# Fitting a nanobody to Synaptopodin 2-like protein

The nanobody covers a patch of strands and loops, with one helix residue alongside, on Synaptopodin 2-like protein from jawed vertebrates. This surface mixes hydrophobic side chains with polar and charged ones.

Target sequence, possibly a single domain: MGIGDYVCVTIGGGAPWGFRLQGGKEHKQPLQVTKVRKKSKACRAGLCEGDELISINSKPCSELTHSEAMQLIDGSSETLQILIKR

Starting nanobody: EVQLVESGGGLVQAGGSLRLSCVASGILPANSLLAWYRQPPGNERDWVATILIGQPSYADSVKGRFTVSRDNAKNTLYLQMNSLEPEDTATYYCWDFIREIWGQGTLVTVSS

The predicted pose of the binder on its target:
Amino acid sequence: MGIGDYVCVTIGGGAPWGFRLQGGKEHKQPLQVTKVRKKSKACRAGLCEGDELISINSKPCSELTHSEAMQLIDGSSETLQILIKR
Amino acid sequence: EVQLVESGGGLVQAGGSLRLSCVASGILPANSLLAWYRQPPGNERDWVATILIGQPSYADSVKGRFTVSRDNAKNTLYLQMNSLEPEDTATYYCWDFIREIWGQGTLVTVSS
């Protein structure tokens, strides 16, 4: 399995970050990027559609519902650190 | 192949401190997502703390009492546990999210 497909993405500048997610613990589905807005902070940091989120600010995504993940993402003040599986 | 080996567990009185170590047999990449989990007697494994590139995250039950850190030169993950409570009694495991491997665990017993 893709050990070499993991990427750490650090997005600066505060919310909004410019990406959308689907999934979450309550859906028993991985959190996954569905859209990255053109010229957004997320786009410039290299986040891509289809990326699976493994952690948000070091918190494992397996521990998060969709709404908890969104709260954590939206509540990040200056930087958002995401480990993704591509 | 990488193996993770935990150590530093033992018996400690409530209010005491312990420092756990998790040593990897191979090189841990700087972008490794490393975590501590614990399994209380008769219960499922619970997340405790995670660290990625110097950024830690903690379960609410341990915030302010536990500190996770890593020393990349020694391929070692640490958990400093202060102000221990009987509810912290568990077998503590380290976990590497990328390699999907567990350590063997180290037992921590906190007596009142």

All structures and binding effects described here are computed, not measured. Numbering runs sequentially along each chain rather than following an antibody scheme.

Of the nanobody's three binding loops, CDR1 initially touches target Ser55 and Leu83, CDR2 covers Cys8, Asn57 to Lys59 and Gln81, and CDR3 reaches Tyr6, Ile54 and Pro60. Framework Trp47 rests against target Lys59, Pro60 and Glu63. Each candidate adds mutations to the parent, the best nanobody so far.

## Candidate 1

Q: Binder Thr50 grazes target Ser58 and Pro60, while Ile98 lies against target Tyr6. What do T50S and I98N do?

A: Predicted affinity increases greatly, and this becomes the parent. Ser50 hydrogen-bonds to the target's Ser58 backbone, and Asn98 keeps the Tyr6 contact. Binder Leu52 and Ser57 also gain hydrogen bonds. A smaller residue 50 may let CDR2 settle closer, though neither mutation is tested alone.

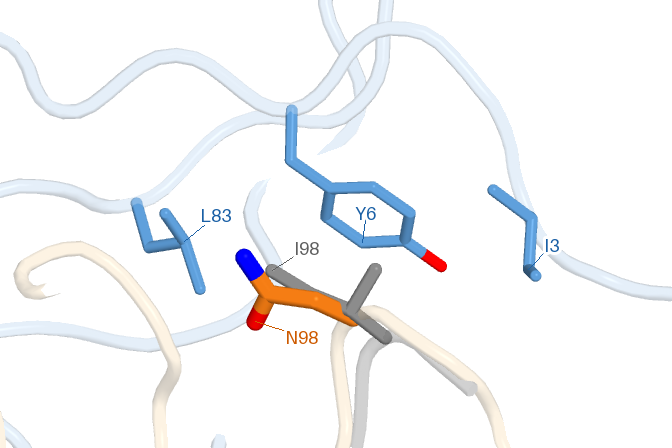
I98N is shown with the old side chain gray, the new one orange, and target Ile3, Tyr6 and Leu83 blue. Dashes in these pictures mark polar contacts in a single prediction; the text follows the consensus of the predictions, so the two can differ.

## Candidate 2

Q: Binder Ser50 bonds to the target's Ser58 backbone, and Arg99 has no lasting contact. What follows from S50D and R99I?

A: The predicted effect is negative. The nanobody sits differently, with Asp50 forming a salt bridge to target Arg44. The original site may accommodate a charge poorly.

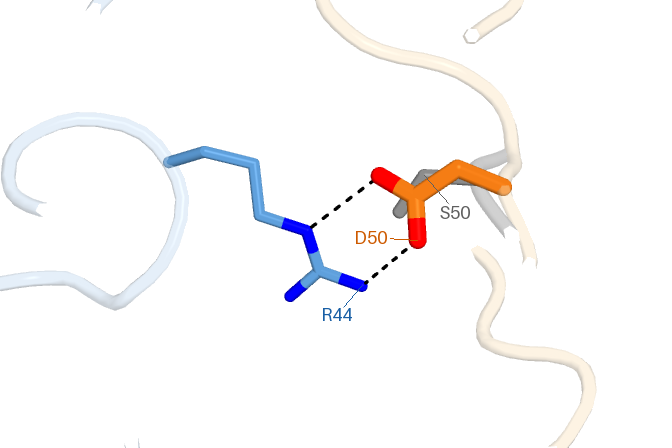
S50D appears with target Arg44, the old binder laid onto the new pose.

## Candidate 3

Q: Binder Leu52 contacts target Gln81, and Ser57 hydrogen-bonds to target Ser58 and Lys59. How do L52F and S57L fare?

A: The modelled interaction gets much weaker, and no reliable binding position emerges. Both replacements are bulkier, so crowding is plausible.

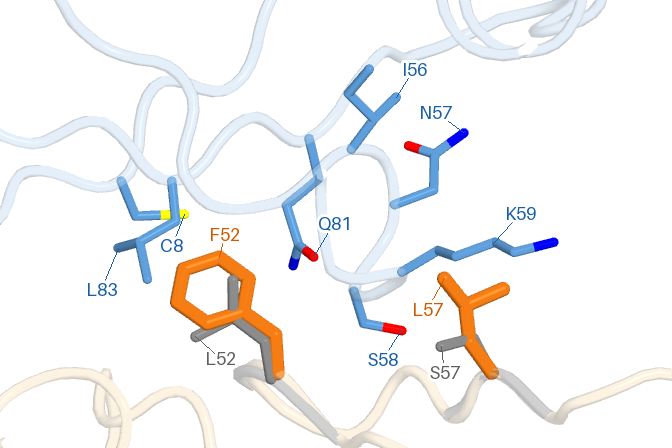
L52F and S57L are laid onto the parent's pose near target Ser58, Lys59 and Gln81.

## Candidate 4

Q: What if S50G and L52V replace the serine bonded to target Ser58 and the leucine against target Gln81?

A: Predicted affinity decreases sharply, leaving the nanobody's placement uncertain. Glycine may loosen CDR2, and valine may reach the target less well.

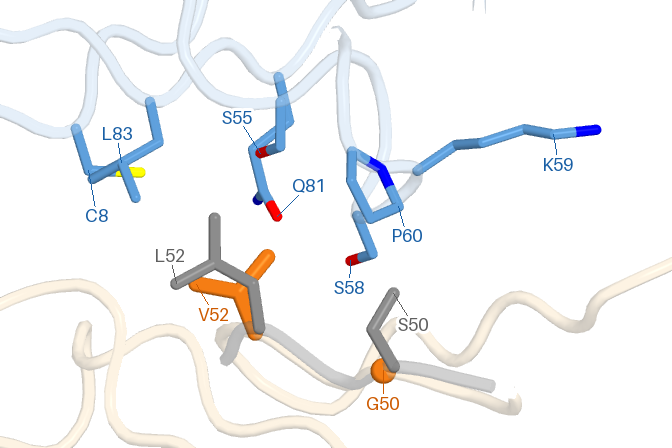
S50G and L52V appear with target Ser58, Gln81 and Leu83.

## Candidate 5

Q: Binder Ser50 bonds to target Ser58, which Ile51 only brushes. What about S50G with I51R?

A: The predicted effect is strongly negative, with no dependable pose. Glycine is again a suspect, but arginine could also disturb the nanobody's own packing.

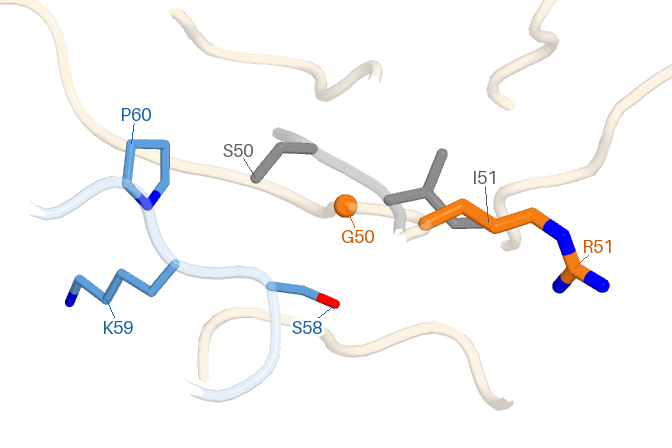
S50G and I51R appear with target Ser58, Lys59 and Pro60.

## Candidate 6

Q: Binder Leu52 and Ile53 rest on target Gln81 and Cys8, respectively. What do L52M and I53M change?

A: The modelled interaction gets stronger, and both mutations are carried forward. Met52 spans target Cys8, Gln81 and Leu83, while Met53 meets Gln81. Binder Asn31 gains target Cys8, and Glu100 replaces Asn98 against target Tyr6. Flexible methionine may follow these strands better than branched side chains do.

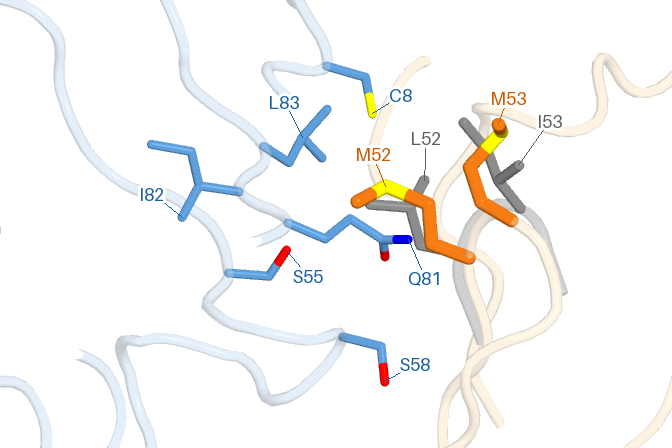
L52M and I53M appear with target Cys8, Gln81 and Leu83.

## Candidate 7

Q: Binder Leu33 touches target Ser58 and Leu83, while Gln55 contacts target Asn57 and Ser58. What happens with L33N and Q55A?

A: Predicted affinity decreases greatly, and the nanobody cannot be placed with confidence. A polar residue 33 and a shortened residue 55 probably sacrifice useful packing.

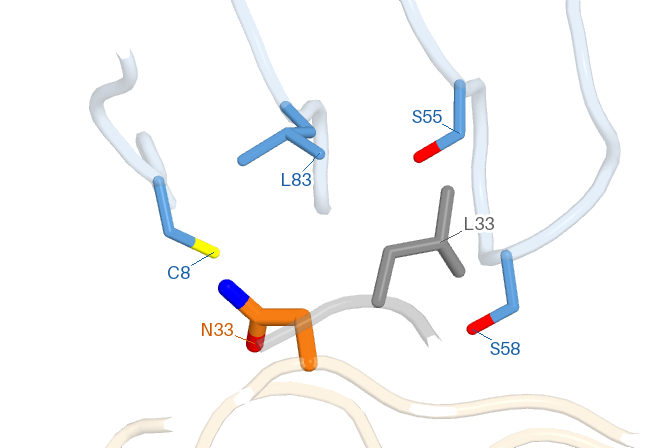
L33N appears with target Ser55, Ser58 and Leu83.

## Candidate 8

Q: Binder Phe97 sits against target Ile54 and Pro60. Glu100 hydrogen-bonds to target Tyr6 and forms a salt bridge with Lys85. How do F97Y and E100D fare?

A: The predicted effect is strongly negative. Tyr97 keeps only Ile54, and Asp100 holds no stable contact. Aspartate may be too short for its partners, and tyrosine's hydroxyl may suit the hydrophobic patch poorly.

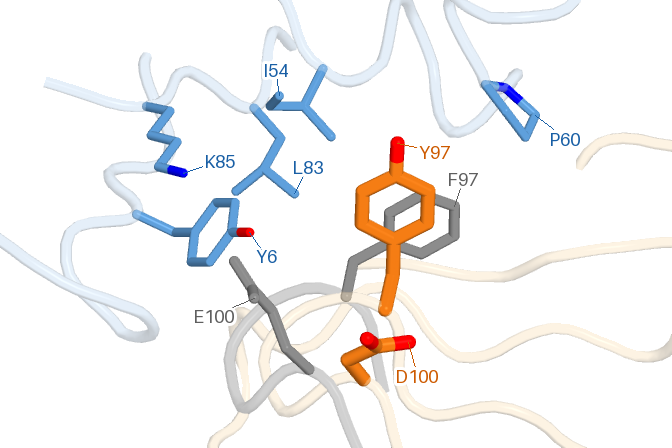
F97Y and E100D appear with target Tyr6, Ile54, Pro60 and Lys85.

## Candidate 9

Q: Binder Leu33 lies on target Ser58 and Leu83, and Ser50 bonds to that serine's backbone. What do L33M and S50D do?

A: The modelled interaction gets far weaker, without a trustworthy pose. Aspartate's charge may again be responsible, although methionine could contribute.

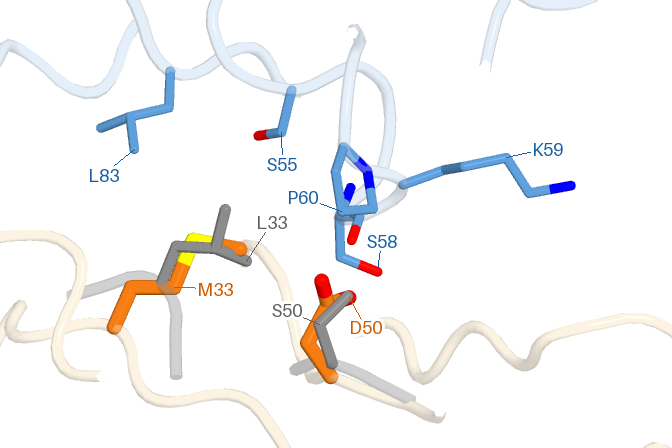
L33M and S50D are laid onto the parent's pose near target Ser58, Pro60 and Leu83.

## Candidate 10

Q: Binder Met52 covers target Cys8, Gln81 and Leu83, and Ser57 bonds to target Ser58 and Lys59. What follows from M52Q and S57M?

A: Predicted affinity decreases steeply, and the placement is unresolved. Glutamine may be too polar at 52, or methionine too large at 57.

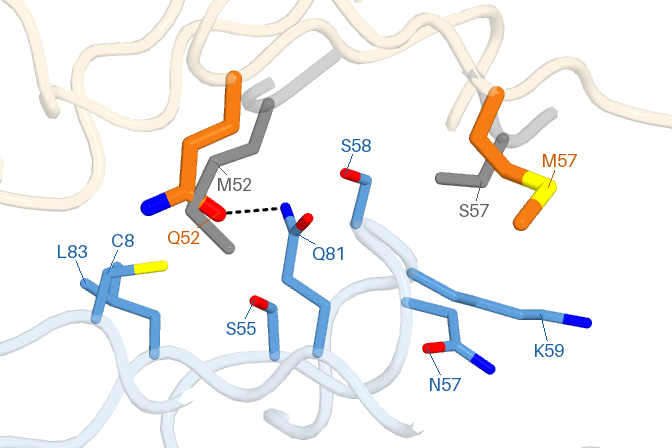
M52Q and S57M appear with target Cys8, Ser58, Lys59 and Leu83.

## Candidate 11

Q: Binder Leu28 has no lasting contact, whereas Ser57 hydrogen-bonds to target Ser58 and Lys59. What about L28I with S57A?

A: The predicted effect is positive, making this the parent. Ala57 loses those bonds but still nestles against both residues. The Met52 backbone gains a hydrogen bond to target Ser58, and Asn98 reaches target Leu83. Small size may matter more than polarity at 57, though an indirect contribution from Ile28 remains possible.

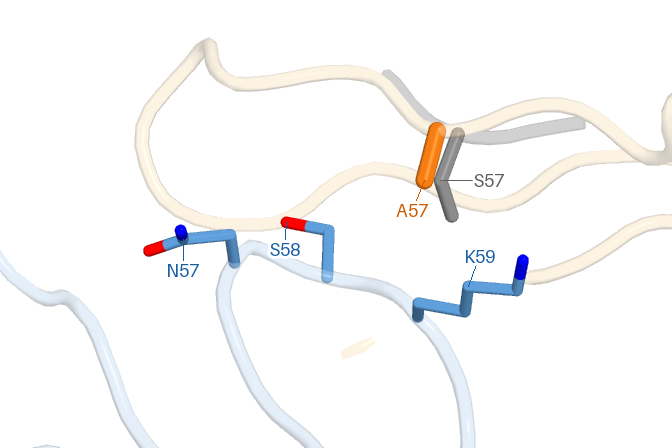
S57A appears with target Asn57, Ser58 and Lys59.

## Candidate 12

Q: Binder Met52 spans target Cys8, Gln81 and Leu83, and Asn98 touches target Tyr6 and Leu83. How do M52Y and N98M fare?

A: The modelled interaction gets much weaker. Met98 keeps both partners, but Tyr52 loses Leu83 and its backbone hydrogen bonds, and binder Met53 leaves Gln81. The rigid ring may displace CDR2.

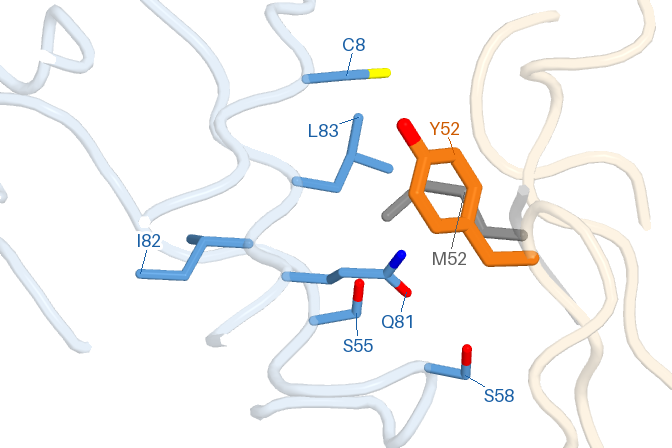
M52Y appears with target Cys8, Gln81 and Leu83.

## Candidate 13

Q: Binder Phe97 contacts target Ile54 and Pro60, while Arg99 skims target Ile3. What happens with F97W and R99I?

A: Predicted affinity decreases sharply. Trp97 loses Pro60, Ile99 only grazes target Met1 and Ile3, and binder Met53 loses target Gln81. Like tyrosine, tryptophan may be too large here.

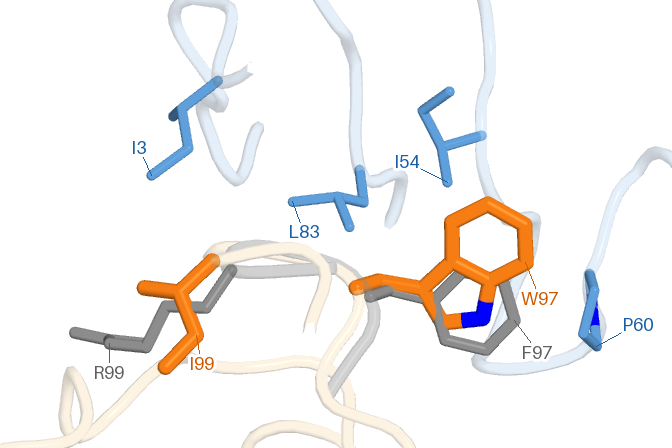
F97W and R99I appear with target Ile3, Ile54 and Pro60.

## Candidate 14

Q: Binder Met52 lies across target Cys8, Gln81 and Leu83, and Pro56 brushes target Asn57 and Ser58. What do M52E and P56N do?

A: A large negative effect is predicted. Glu52 hydrogen-bonds to Ser58 and Gln81 but gives up Cys8 and Leu83, while Asn56 makes no stable contact. Binder Asn31, Met53 and Asn98 also lose packing. The polar bonds apparently cannot replace hydrophobic coverage.

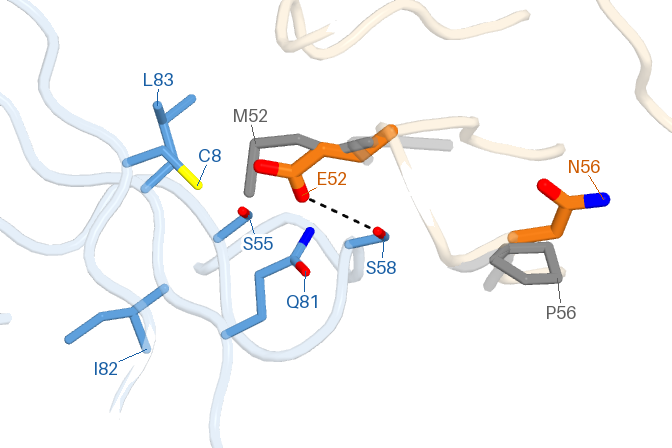
M52E and P56N appear with target Cys8, Ser58, Gln81 and Leu83.

## Candidate 15

Q: With binder Met52 on target Cys8, Gln81 and Leu83, and Asn98 on target Tyr6 and Leu83, what if M52L and N98I restore the starting residues?

A: The modelled interaction gets weaker. Leu52 keeps all three partners but loses the backbone bond to target Ser58. Ile98 trades Leu83 for target Ile3, and binder Leu33 also loses Leu83. Branched side chains may seat the loops less well.

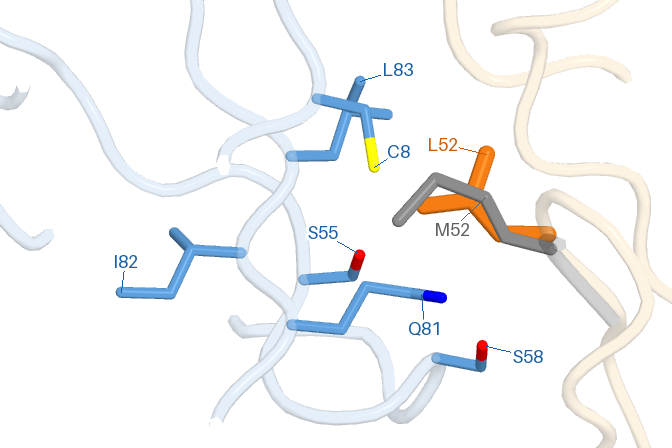
M52L appears with target Cys8, Ser58, Gln81 and Leu83.

## Candidate 16

Q: Binder Ile51 and Arg99 lightly touch target Ser58 and Ile3, respectively. What follows from I51N and R99L?

A: Predicted affinity decreases greatly. Asn51 still grazes Ser58, Leu99 has no lasting partner, and binder Met53 loses target Gln81. These modest changes do not explain so large a drop.

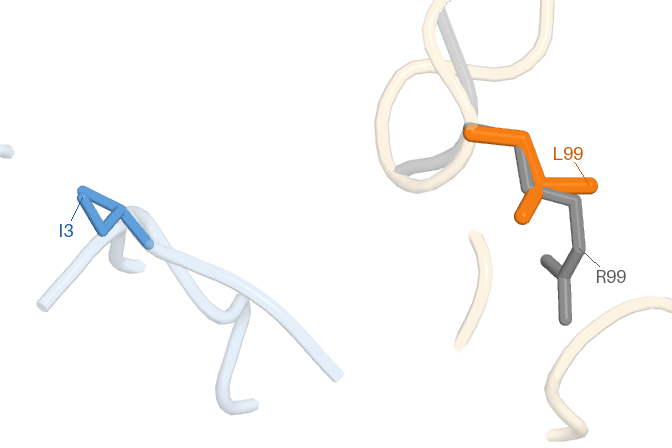
R99L appears with target Ile3.

## Candidate 17

Q: Binder Ser50 hydrogen-bonds to the backbone of target Ser58, a residue Ile51 just brushes. How do S50A and I51V fare?

A: Predicted affinity is essentially unchanged, so the parent stays. Both new residues graze Ser58. The hydrogen bond seems dispensable, suggesting that position 50 mainly needs a small side chain.

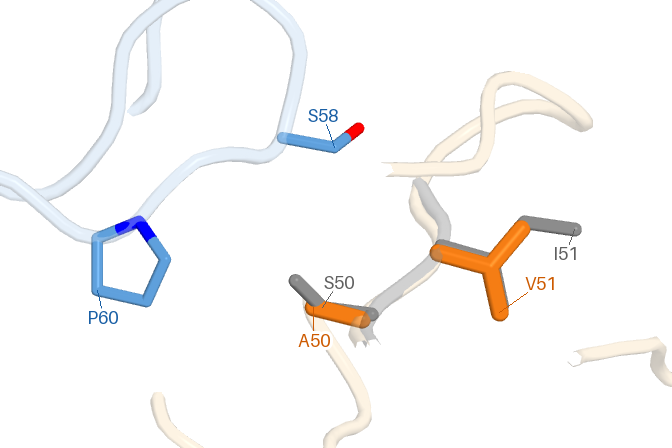
S50A and I51V appear with target Ser58 and Pro60.

## Candidate 18

Q: Binder Phe97 meets target Ile54 and Pro60, and Asn98 meets target Tyr6 and Leu83. What about F97M with N98Q?

A: The predicted effect is negative. All those contacts persist, Met97 adds Leu83, and Gln98 bonds backbone to backbone with target Gly2. The contacts do not account for the decline, though phenylalanine's flat ring may fit better.

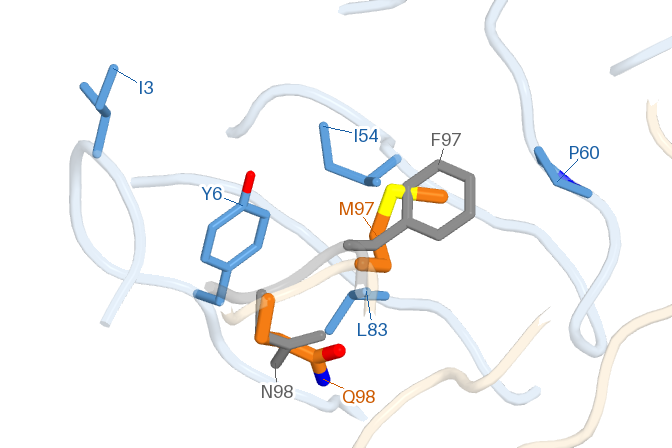
F97M and N98Q appear with target Tyr6, Ile54, Pro60 and Leu83.

## Candidate 19

Q: Binder Ser50 bonds to target Ser58, and Arg99 skims target Ile3. What do S50L and R99Q do?

A: The modelled interaction gets far weaker, and no convincing placement is found. Leucine probably overfills position 50, but losing Arg99 may also matter.

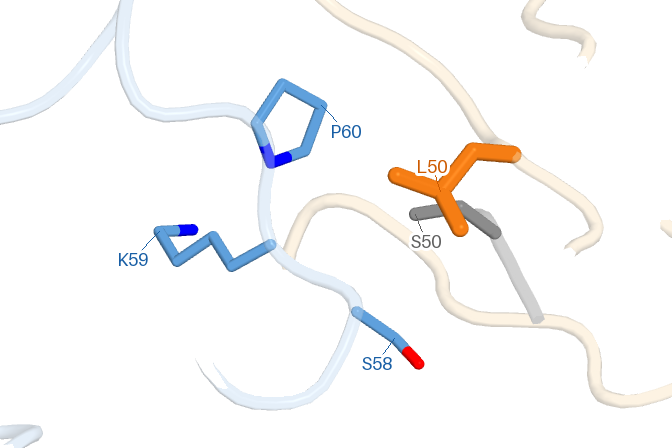
S50L appears with target Ser58, Lys59 and Pro60.

## What this target wants from a binder

Candidate 11 is the best design, with predicted affinity far above the start. It carries L28I, T50S, L52M, I53M, S57A and I98N, and its interface is modelled with confidence.

Final nanobody: EVQLVESGGGLVQAGGSLRLSCVASGIIPANSLLAWYRQPPGNERDWVASIMMGQPAYADSVKGRFTVSRDNAKNTLYLQMNSLEPEDTATYYCWDFNREIWGQGTLVTVSS

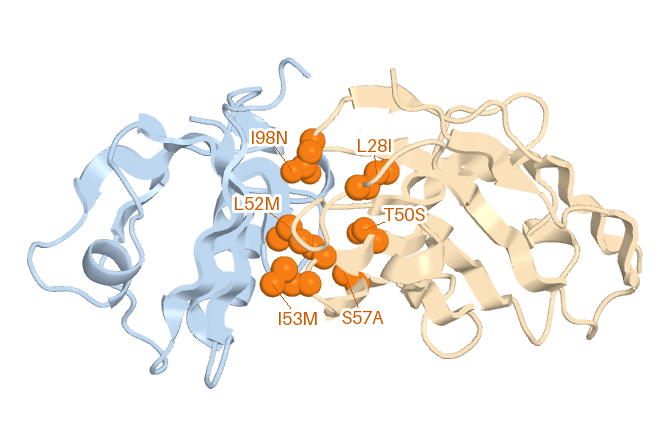
The final complex shows the target in pale blue and the binder in pale orange, with side chains that differ from the start as orange spheres.

The predictions favor a CDR2 that lies close against the target's Asn57 to Pro60 loop, with serine or alanine at binder position 50, alanine at 57, and backbone hydrogen bonds from 52 and 55. They also favor flexible hydrophobic side chains over the strands, where binder Met52 covers target Cys8, Gln81 and Leu83, supported by binder Met53 and Leu33. Framework Trp47, never varied, covers target Lys59, Pro60 and Glu63.

In CDR3, the preferred arrangement puts phenylalanine at 97 against target Ile54 and Pro60, asparagine at 98 against target Tyr6 and Leu83, and glutamate at 100, long enough to reach target Lys85.

Because the mutations come in pairs, individual preferences remain inferences. With that caution, the predictions favor keeping binder Arg99 and a hydrophobic residue 51, despite their faint contacts. They argue against glycine, aspartate or leucine at 50, bulk at 57, aromatic or polar residues at 52, and larger rings at 97.